# Fitting a nanobody to a helix-and-loop site on a phosphotransferase family protein

The site on this phosphotransferase family protein from Priestia megaterium posed a problem of mixed chemistry. Its helices and loops placed nonpolar side chains among glutamines, glycines and charged groups, so a binder had to cover the greasy patches without depriving their polar neighbours of partners.

Target sequence: MGRLLAGIHDAKCPEQLVSEHPWIHRTLQEAQYNLTHYQVDGNQQLLKQLQKQNMICRKEVLIHGDYTIDNVLVHDGRITAVIDWSGGTCGDARYDMALAVRFEGGIFTGKERAAFFKGYGKQISQHEFCYFAEGLYEFF

Starting nanobody (VHH): DVQLQESGGGLVQAGGSLRLSCAASGSIDSYIMVGWWRQAPGKEREFVARIFLLPYIKLADSVKGRFTISIDSAENTLALQMNRLKPEDTAVYYCFAVDEDLYWGQGTQVTVSS

Backbone model:
């Protein structure tokens, strides 16, 4: 999963997906909209806390937007497809990375997660993981 | 090395209660996440409870309704109140905290006898 995701993030992001507003700010606005209009796992208190975090905007790349184990099809130990691109946009690579290693307990550990980051070629911090996988994702 | 210290473990009869504490060297309120994992003999470490961006709490399904997680800001401690303990709750309990990195305590033994 890691090497494949690195390849996605190296691709040129289509210009029709480029926005003048930073992805993190746009996504927090979408989180508020979803909280107001849909049934989501997060609540208003969590969203206020995410808005108070000073998550530094990073260079935006093409992201999948829901890069979880459920959206990666495997046959004979090989990845054959990546599905459910409905959330694809120009955005923060860390969101895809956090979702790829998401597990119950709110932290990432274990050999599988280390192998993902080795294949990807970069890591995220535990703080970044918590922000995206345990916080922001709760609204999508 | 270790900046978290657990206490309050011990031996208790089934149905009993224990309160675990975790003292932190830094401000417990400054971590993005704090919580507890546990490891039973011969098993992998498993999630118990955590607080994310105070006060957003999650507990494992196996402990919901029996365990309560909390922060005492005045004492700068994380607590785990464990009620109606069962033999299957027997494990080493580890406190954890997250800022840029993940920190673990040394663990405290909880043994629940029938």
């Amino acid at each position: 999963m890691g090497r494949l995701l690195a390849g996605i993030h190296d691709a040129k992001c289509p210009e029709q997906l480029v926005s003048e507003h930073p992805w993190i700010h746009r996504t927090l606005q979408e989180a508020q909209y979803n909280l107001t209009h849909y049934q989501v796992d997060g609540n208003q208190q969590l969203l206020k806390q995410l808005q108070k975090q000073n998550m530094i905007c990073r260079k935006e790349v093409l992201i999948h937007g829901d890069y979880t184990i459920d959206n990666v099809l495997v046959h004979d130990g090989r990845i054959t497809a990546v599905i459910d691109w409905s959330g694809g946009t120009c955005g923060d690579a860390r969101y895809d990375m956090a979702l790829a290693v998401r597990f119950e307990g709110g932290i990432f550990t274990g050999k599988e997660r280390a192998a993902f980051f080795k294949g990807y070629g970069k890591q995220i911090s535990q703080h970044e993981f918590c922000y995206f996988a345990e916080g922001l994702y709760e609204f999508f | 090395d270790v900046q978290l210290q657990e206490s309050g473990g011990g031996l208790v009869q089934a149905g009993g209660s224990l309160r675990l504490s975790c003292a932190a060297s830094g401000s417990i309120d400054s971590y993005i996440m704090v919580g507890w994992w546990r490891q039973a003999p011969g098993k992998e470490r498993e999630f118990v409870a955590r607080i994310f961006l105070l006060p957003y709490i999650k507990l494992a399904d196996s402990v919901k309704g029996r365990f309560t997680i909390s922060i005492d800001s005045a004492e700068n401690t994380l607590a785990l109140q464990m009620n109606r303990l069962k033999p299957e709750d027997t494990a080493v309990y580890y406190c954890f905290a997250v800022d840029e990195d993940l920190y673990w305590g040394q663990g405290t033994q909880v043994t629940v006898s029938s």

All structures and binding outcomes described here were computational estimates, and none was measured. Residues are numbered sequentially along each chain, without an antibody numbering scheme. A script chose the replacements, always in the binder, and applied them to the parent sequence, meaning the best design up to that point.

## 1. V98E

With V98E introduced, predicted affinity for the target fell sharply, and the replacement was dropped. V98 in CDR3 had rested against target Q126, whereas the variant could not be placed reliably. The cost of partly burying a carboxylate where a small nonpolar group had been was a plausible cause.

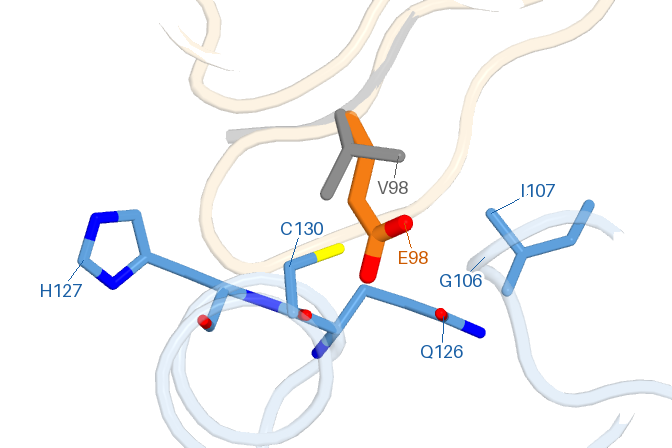
V98E laid onto the parent's pose, with the old side chain in gray, the new one in orange, and target G106, I107, Q126, H127 and C130 in blue. Throughout, dashed lines are the polar contacts of just the one model drawn; only those that persist from model to model count as bonds in the text.

## 2. Y56G

Versus the parent sequence, the Y56G variant was predicted to be a much weaker binder and was set aside. The CDR2 tyrosine had lain against target L46 and formed hydrogen bonds to target E138 and the backbone of D41. Glycine offered neither ring nor hydroxyl, which probably explained why no dependable complex emerged.

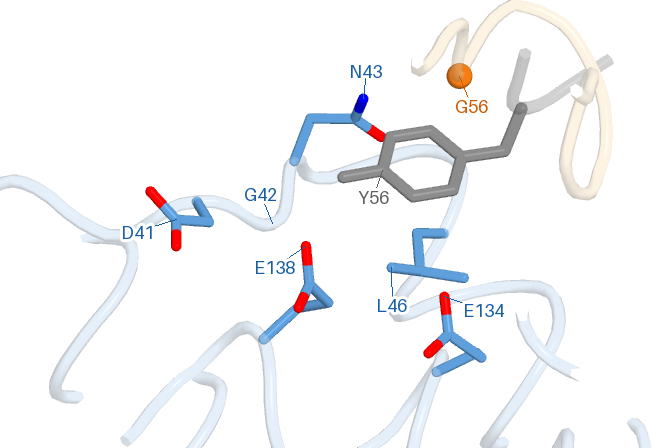
Y56G beside target D41, G42, N43, L46, E134 and E138.

## 3. L53R

Introduced into this binder, L53R was a large setback for predicted binding, so the parent stood. L53 in CDR2 had leaned on target Q49 and Q53, and the arginine variant had no trustworthy placement. Although those glutamines were polar, the space beside them apparently did not suit a long, charged side chain.

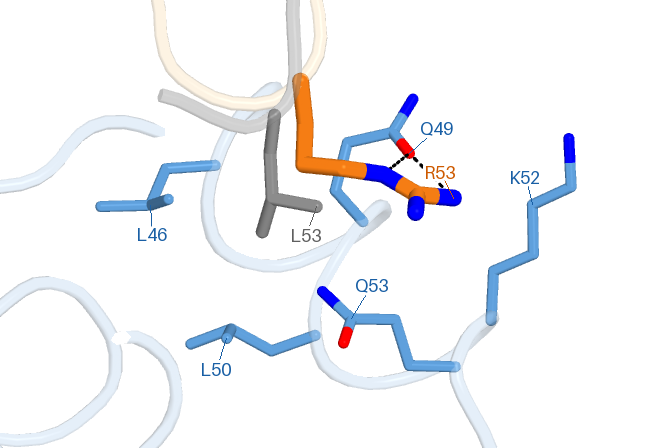
L53R with target L46, Q49, L50, K52 and Q53.

## 4. D99E

The computed result for D99E was tighter binding, and this design became the parent sequence. Both acids at this CDR3 position only grazed target H127, but the neighbouring binder residue E100 gained a hydrogen bond between its backbone and that of H127. The benefit may therefore have been indirect, through a small adjustment of the loop.

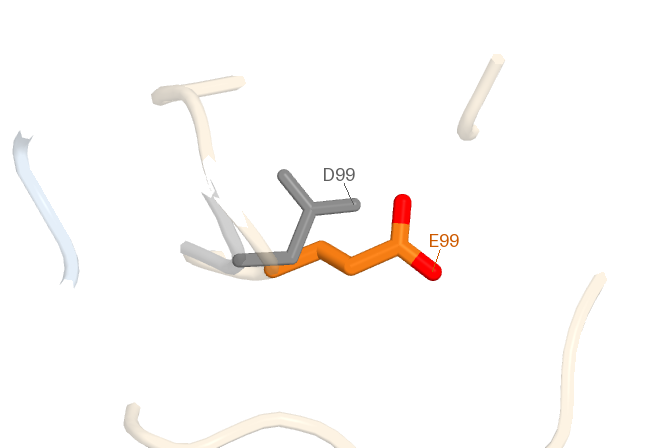
D99E, with no target residue near enough to be drawn.

## 5. L53S and L102Y

Together, L53S and L102Y seemed to diminish predicted affinity greatly, and neither was kept. In the parent, L53 in CDR2 met target Q49 and L50, while L102 in CDR3 met target I107 and Q126. The variant's binding mode was uncertain. Lost nonpolar surface at 53 or added bulk at 102 could have been responsible.

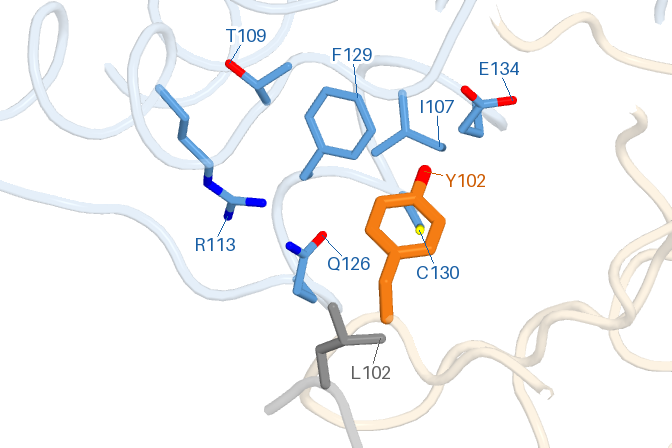
L102Y among target residues including I107, T109, Q126 and F129.

## 6. L54N and V98Y

With L54N and V98Y introduced, modelled affinity dropped steeply, and the parent was retained. L54 in CDR2 had only brushed target Q45 and Q49, whereas V98 in CDR3 sat against target Q126 and C130. Crowding by the tyrosine was a reasonable suspicion, but this design gave no reliable structure to confirm it.

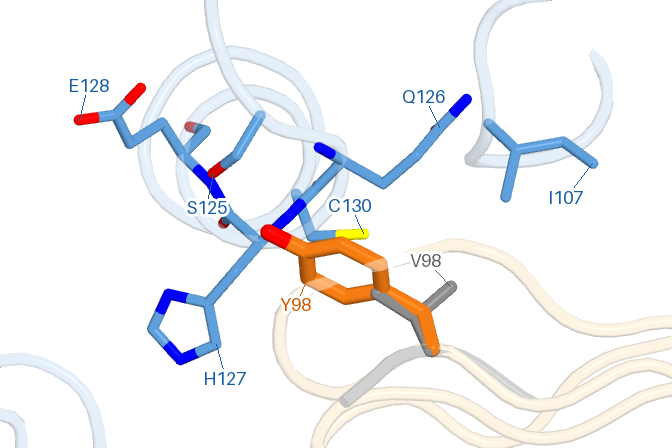
V98Y laid onto the parent's pose, with target I107, S125, Q126, H127, E128 and C130.

## 7. F52L

Versus the parent sequence, the F52L variant was predicted to be the stronger binder, and it was carried forward. The CDR2 phenylalanine had contacted target L46, C130, E134 and G135; leucine kept L46 and E134. Elsewhere, binder I32 reached target Y131 and binder Y56 reached target G42. The smaller side chain may have let its neighbours settle closer.

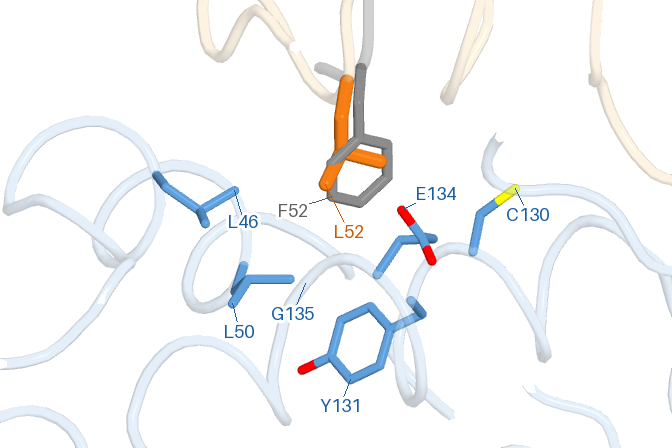
F52L with target L46, L50, C130, Y131, E134 and G135.

## 8. I57T

In this binder, I57T was a neutral change for predicted binding and was not adopted. Neither residue at this CDR2 position made lasting contact with the target, which probably accounted for the tolerance. A new hydrogen bond from the backbone of binder L54 to target Q49 brought no evident advantage.

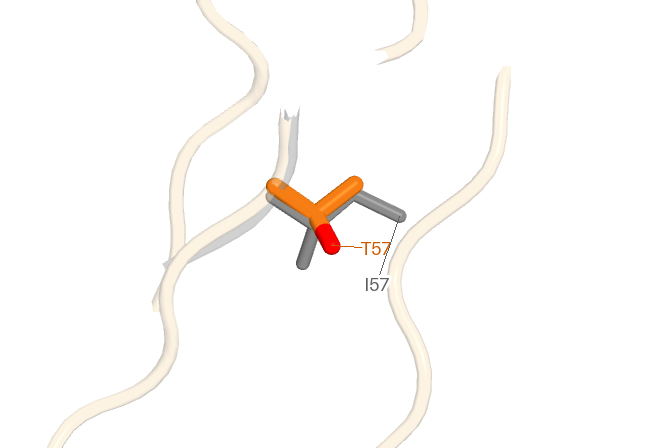
I57T, with no target residue within drawing distance.

## 9. Y56K and E99R

The computation for Y56K with E99R gave far weaker binding, and both were discarded. Y56 in CDR2 had spread over target G42, N43, L46 and E138, hydrogen bonding to E138 and the D41 backbone; E99 in CDR3 merely skimmed target H127. No credible complex was obtained. Losing the tyrosine fitted the Y56G result, although the charge reversal at 99 could also have contributed.

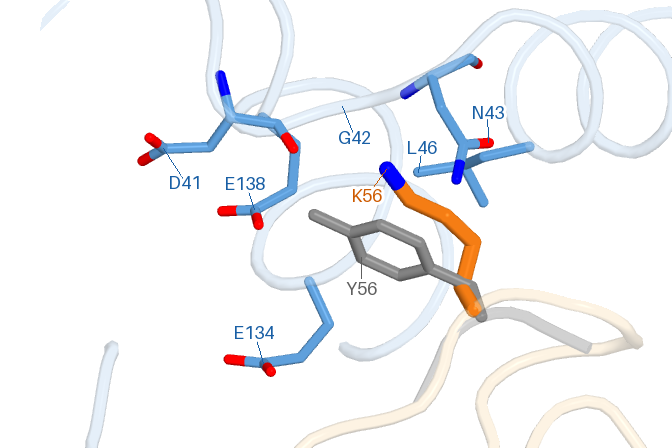
Y56K laid onto the parent's pose, near target D41, G42, N43, L46, E134 and E138.

## 10. E100I and L102G

E100I with L102G seemed to leave predicted affinity intact, and the parent stayed in place. In CDR3, I100 lost the glutamate's hydrogen bond to target S125 but preserved the backbone pairing with target Q126 and H127. G102 gave up the leucine's contact with target I107 and scarcely reached Q126.

Binder M33 also parted from target G106 and E134, and binder W37 from target F103. The contacts did not explain why these losses cost so little. The backbone pairing may have mattered more, or one replacement may have offset the other.

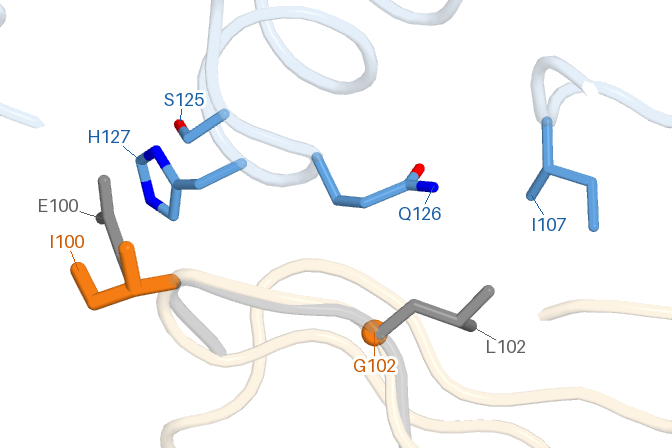
E100I and L102G with target I107, S125, Q126 and H127.

## 11. I32H and F96N

With I32H and F96N introduced, computed affinity fell a long way, and the pair was rejected. I32 in CDR1 had covered target H127, C130 and Y131; histidine kept only H127 of these and added a hydrogen bond to target Q53. In CDR3, N96 hardly reached target I107, which the phenylalanine had pressed against.

Binder M33, L52 and L53 also lost contact with target E134, L46 and Q53, respectively. The new polar bond apparently could not repay the lost packing, though neither replacement was tested alone.

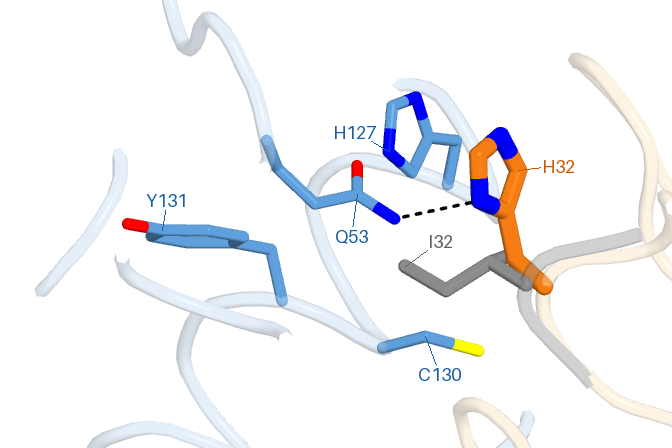
I32H with target Q53, H127, C130 and Y131.

## 12. L53Y and V98K

Versus the parent sequence, the variant carrying L53Y and V98K was predicted to bind far more weakly and went no further. L53 in CDR2 had nestled among target L46, Q49, L50 and Q53, and V98 in CDR3 among target Q126, H127 and C130. The variant could not be positioned with confidence. A bulky ring or a buried charge could each have spoiled a close fit.

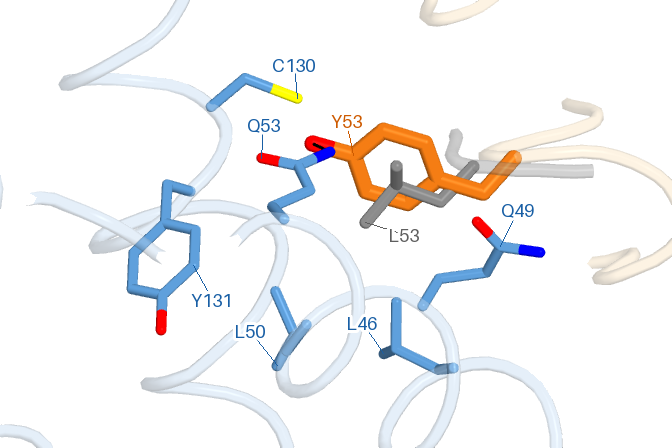
L53Y with target L46, Q49, L50, Q53, C130 and Y131.

## 13. L54Y

Introduced into this binder, L54Y was neutral for modelled binding, leaving the parent unchanged. Leucine and tyrosine both made only glancing contact with target Q49. This CDR2 position appeared to lie at the rim, where a ring had room but little to engage.

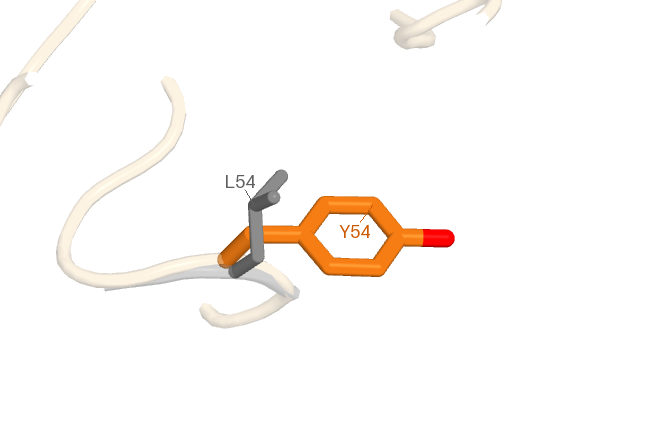
L54Y, with no target residue close enough to appear.

## 14. L102H

The computed outcome for L102H was weaker binding, so leucine remained. It had fitted against target I107 and Q126, while histidine touched I107, T109 and Q126 only lightly. Binder E100 also lost its backbone hydrogen bond to target H127. Because the glycine at 102 in design 10 had been tolerated with that bond intact, disturbance of the CDR3 backbone was a likelier cause than lost leucine packing alone.

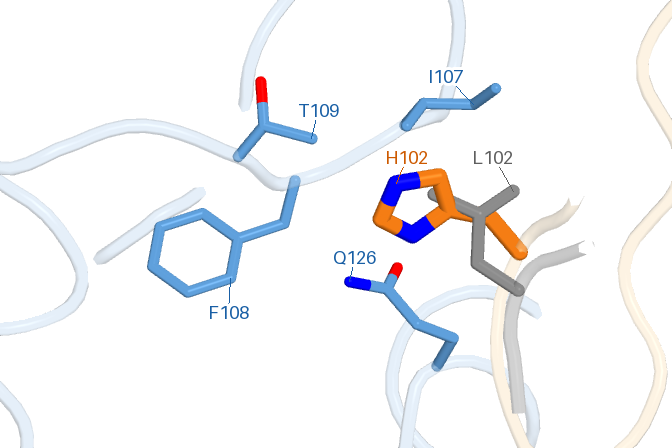
L102H with target I107, F108, T109 and Q126.

## 15. L54G

L54G seemed to leave computed affinity as it was and was not taken up. Glycine removed the leucine's marginal contact with target Q49 and made no persistent contact of its own. Together with L54Y, this suggested that side-chain size mattered little at this CDR2 position.

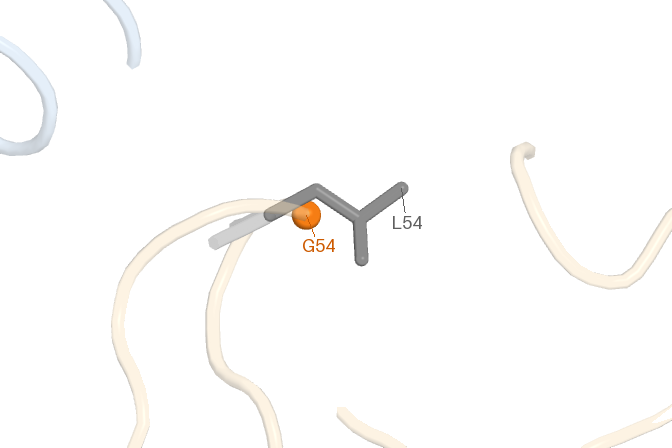
L54G, with no target residue near enough to show.

## 16. L53I

With L53I introduced, predicted affinity fell heavily, and the parent was kept. The CDR2 leucine had engaged target L46, Q49, L50 and Q53, but isoleucine retained only Q49. Since the isomers share their size and nonpolar character, shape was the likely cause: branching next to the backbone seemed to fit this hollow poorly.

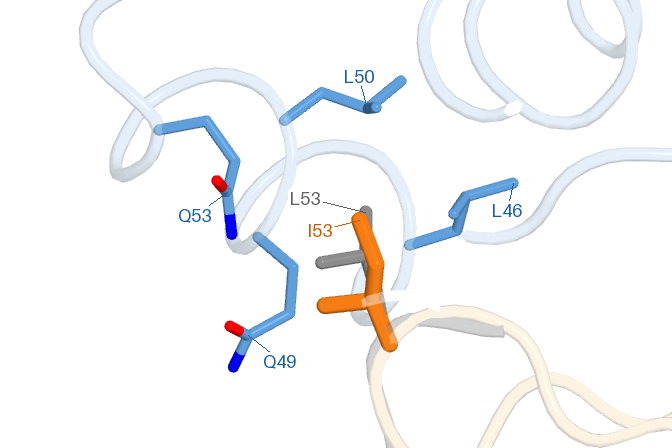
L53I with target L46, Q49, L50 and Q53.

## 17. D101V

Versus the parent sequence, D101V gave a weaker predicted binder and was dropped. Both side chains at this CDR3 position only grazed target Q126. The losses came elsewhere, as binder M33, W37 and E100 ceased to pack against target E134, G105 and S125, respectively. Aspartate may have supported the loop's shape, but its direct contacts did not explain the result.

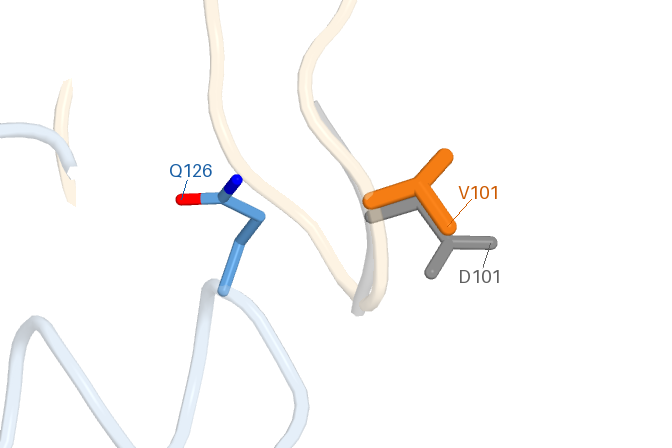
D101V beside target Q126.

## 18. L54N and P55V

Introduced together, L54N and P55V were an improvement for predicted binding, and both were retained. In CDR2, P55 had contacted target Q45, whereas valine lay against both Q45 and Q49. N54 held no stable contact in place of the leucine's faint one with Q49. The valine's wider packing offered a possible explanation, but neither replacement was isolated, so the gain belonged to the pair.

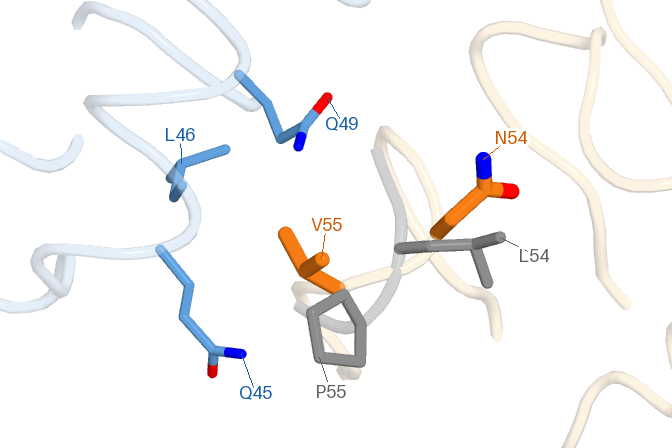
P55V and L54N with target Q45, L46 and Q49.

## The resulting design

Design 18 was the best overall. It carried F52L, L54N, P55V and D99E, and was predicted to bind far better than the starting nanobody, with a confidently modelled interface.

Final sequence: DVQLQESGGGLVQAGGSLRLSCAASGSIDSYIMVGWWRQAPGKEREFVARILLNVYIKLADSVKGRFTISIDSAENTLALQMNRLKPEDTAVYYCFAVEEDLYWGQGTQVTVSS

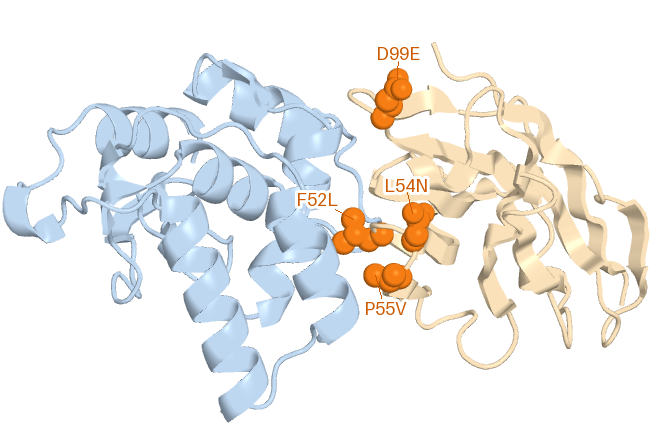
The whole final complex, with the target in pale blue, the binder in pale orange and the side chains that differ from the start as orange spheres.

## What this target wanted from a binder

In CDR2, the predictions favored closely fitted aliphatic side chains beside a tyrosine. Leucine at binder position 53 suited the target helix around Q49, L50 and Q53, where even isoleucine fared badly. Leucine outperformed phenylalanine at 52, and valine at 55 was favored in company with asparagine at 54. Y56 combined ring packing with hydrogen bonds to target D41 and E138. Binder R50 and K58 formed salt bridges to target E134 and E138, although neither was varied and K58 also lay near the like charge of target R102.

Across the rest of the site, the models favored nonpolar cover and backbone pairing. Binder I32 and V98 covered target H127 and C130, with M33 alongside. Binder W37, F96, L102 and W104 gathered around target I107, and binder F47 lay on target E104 and G105. Of these, M33, W37, F47 and W104 went untested. At binder position 100, the backbone hydrogen bonds to target Q126 and H127 appeared more important than the side chain, with glutamate preferred at 99 and aspartate at 101.

The predictions argued against placing charge at binder positions 53 or 98, removing Y56, making 32 and 96 polar together, or introducing histidine at 102 or valine at 101. Positions 54 and 57 tolerated the single replacements tried but gained nothing from them.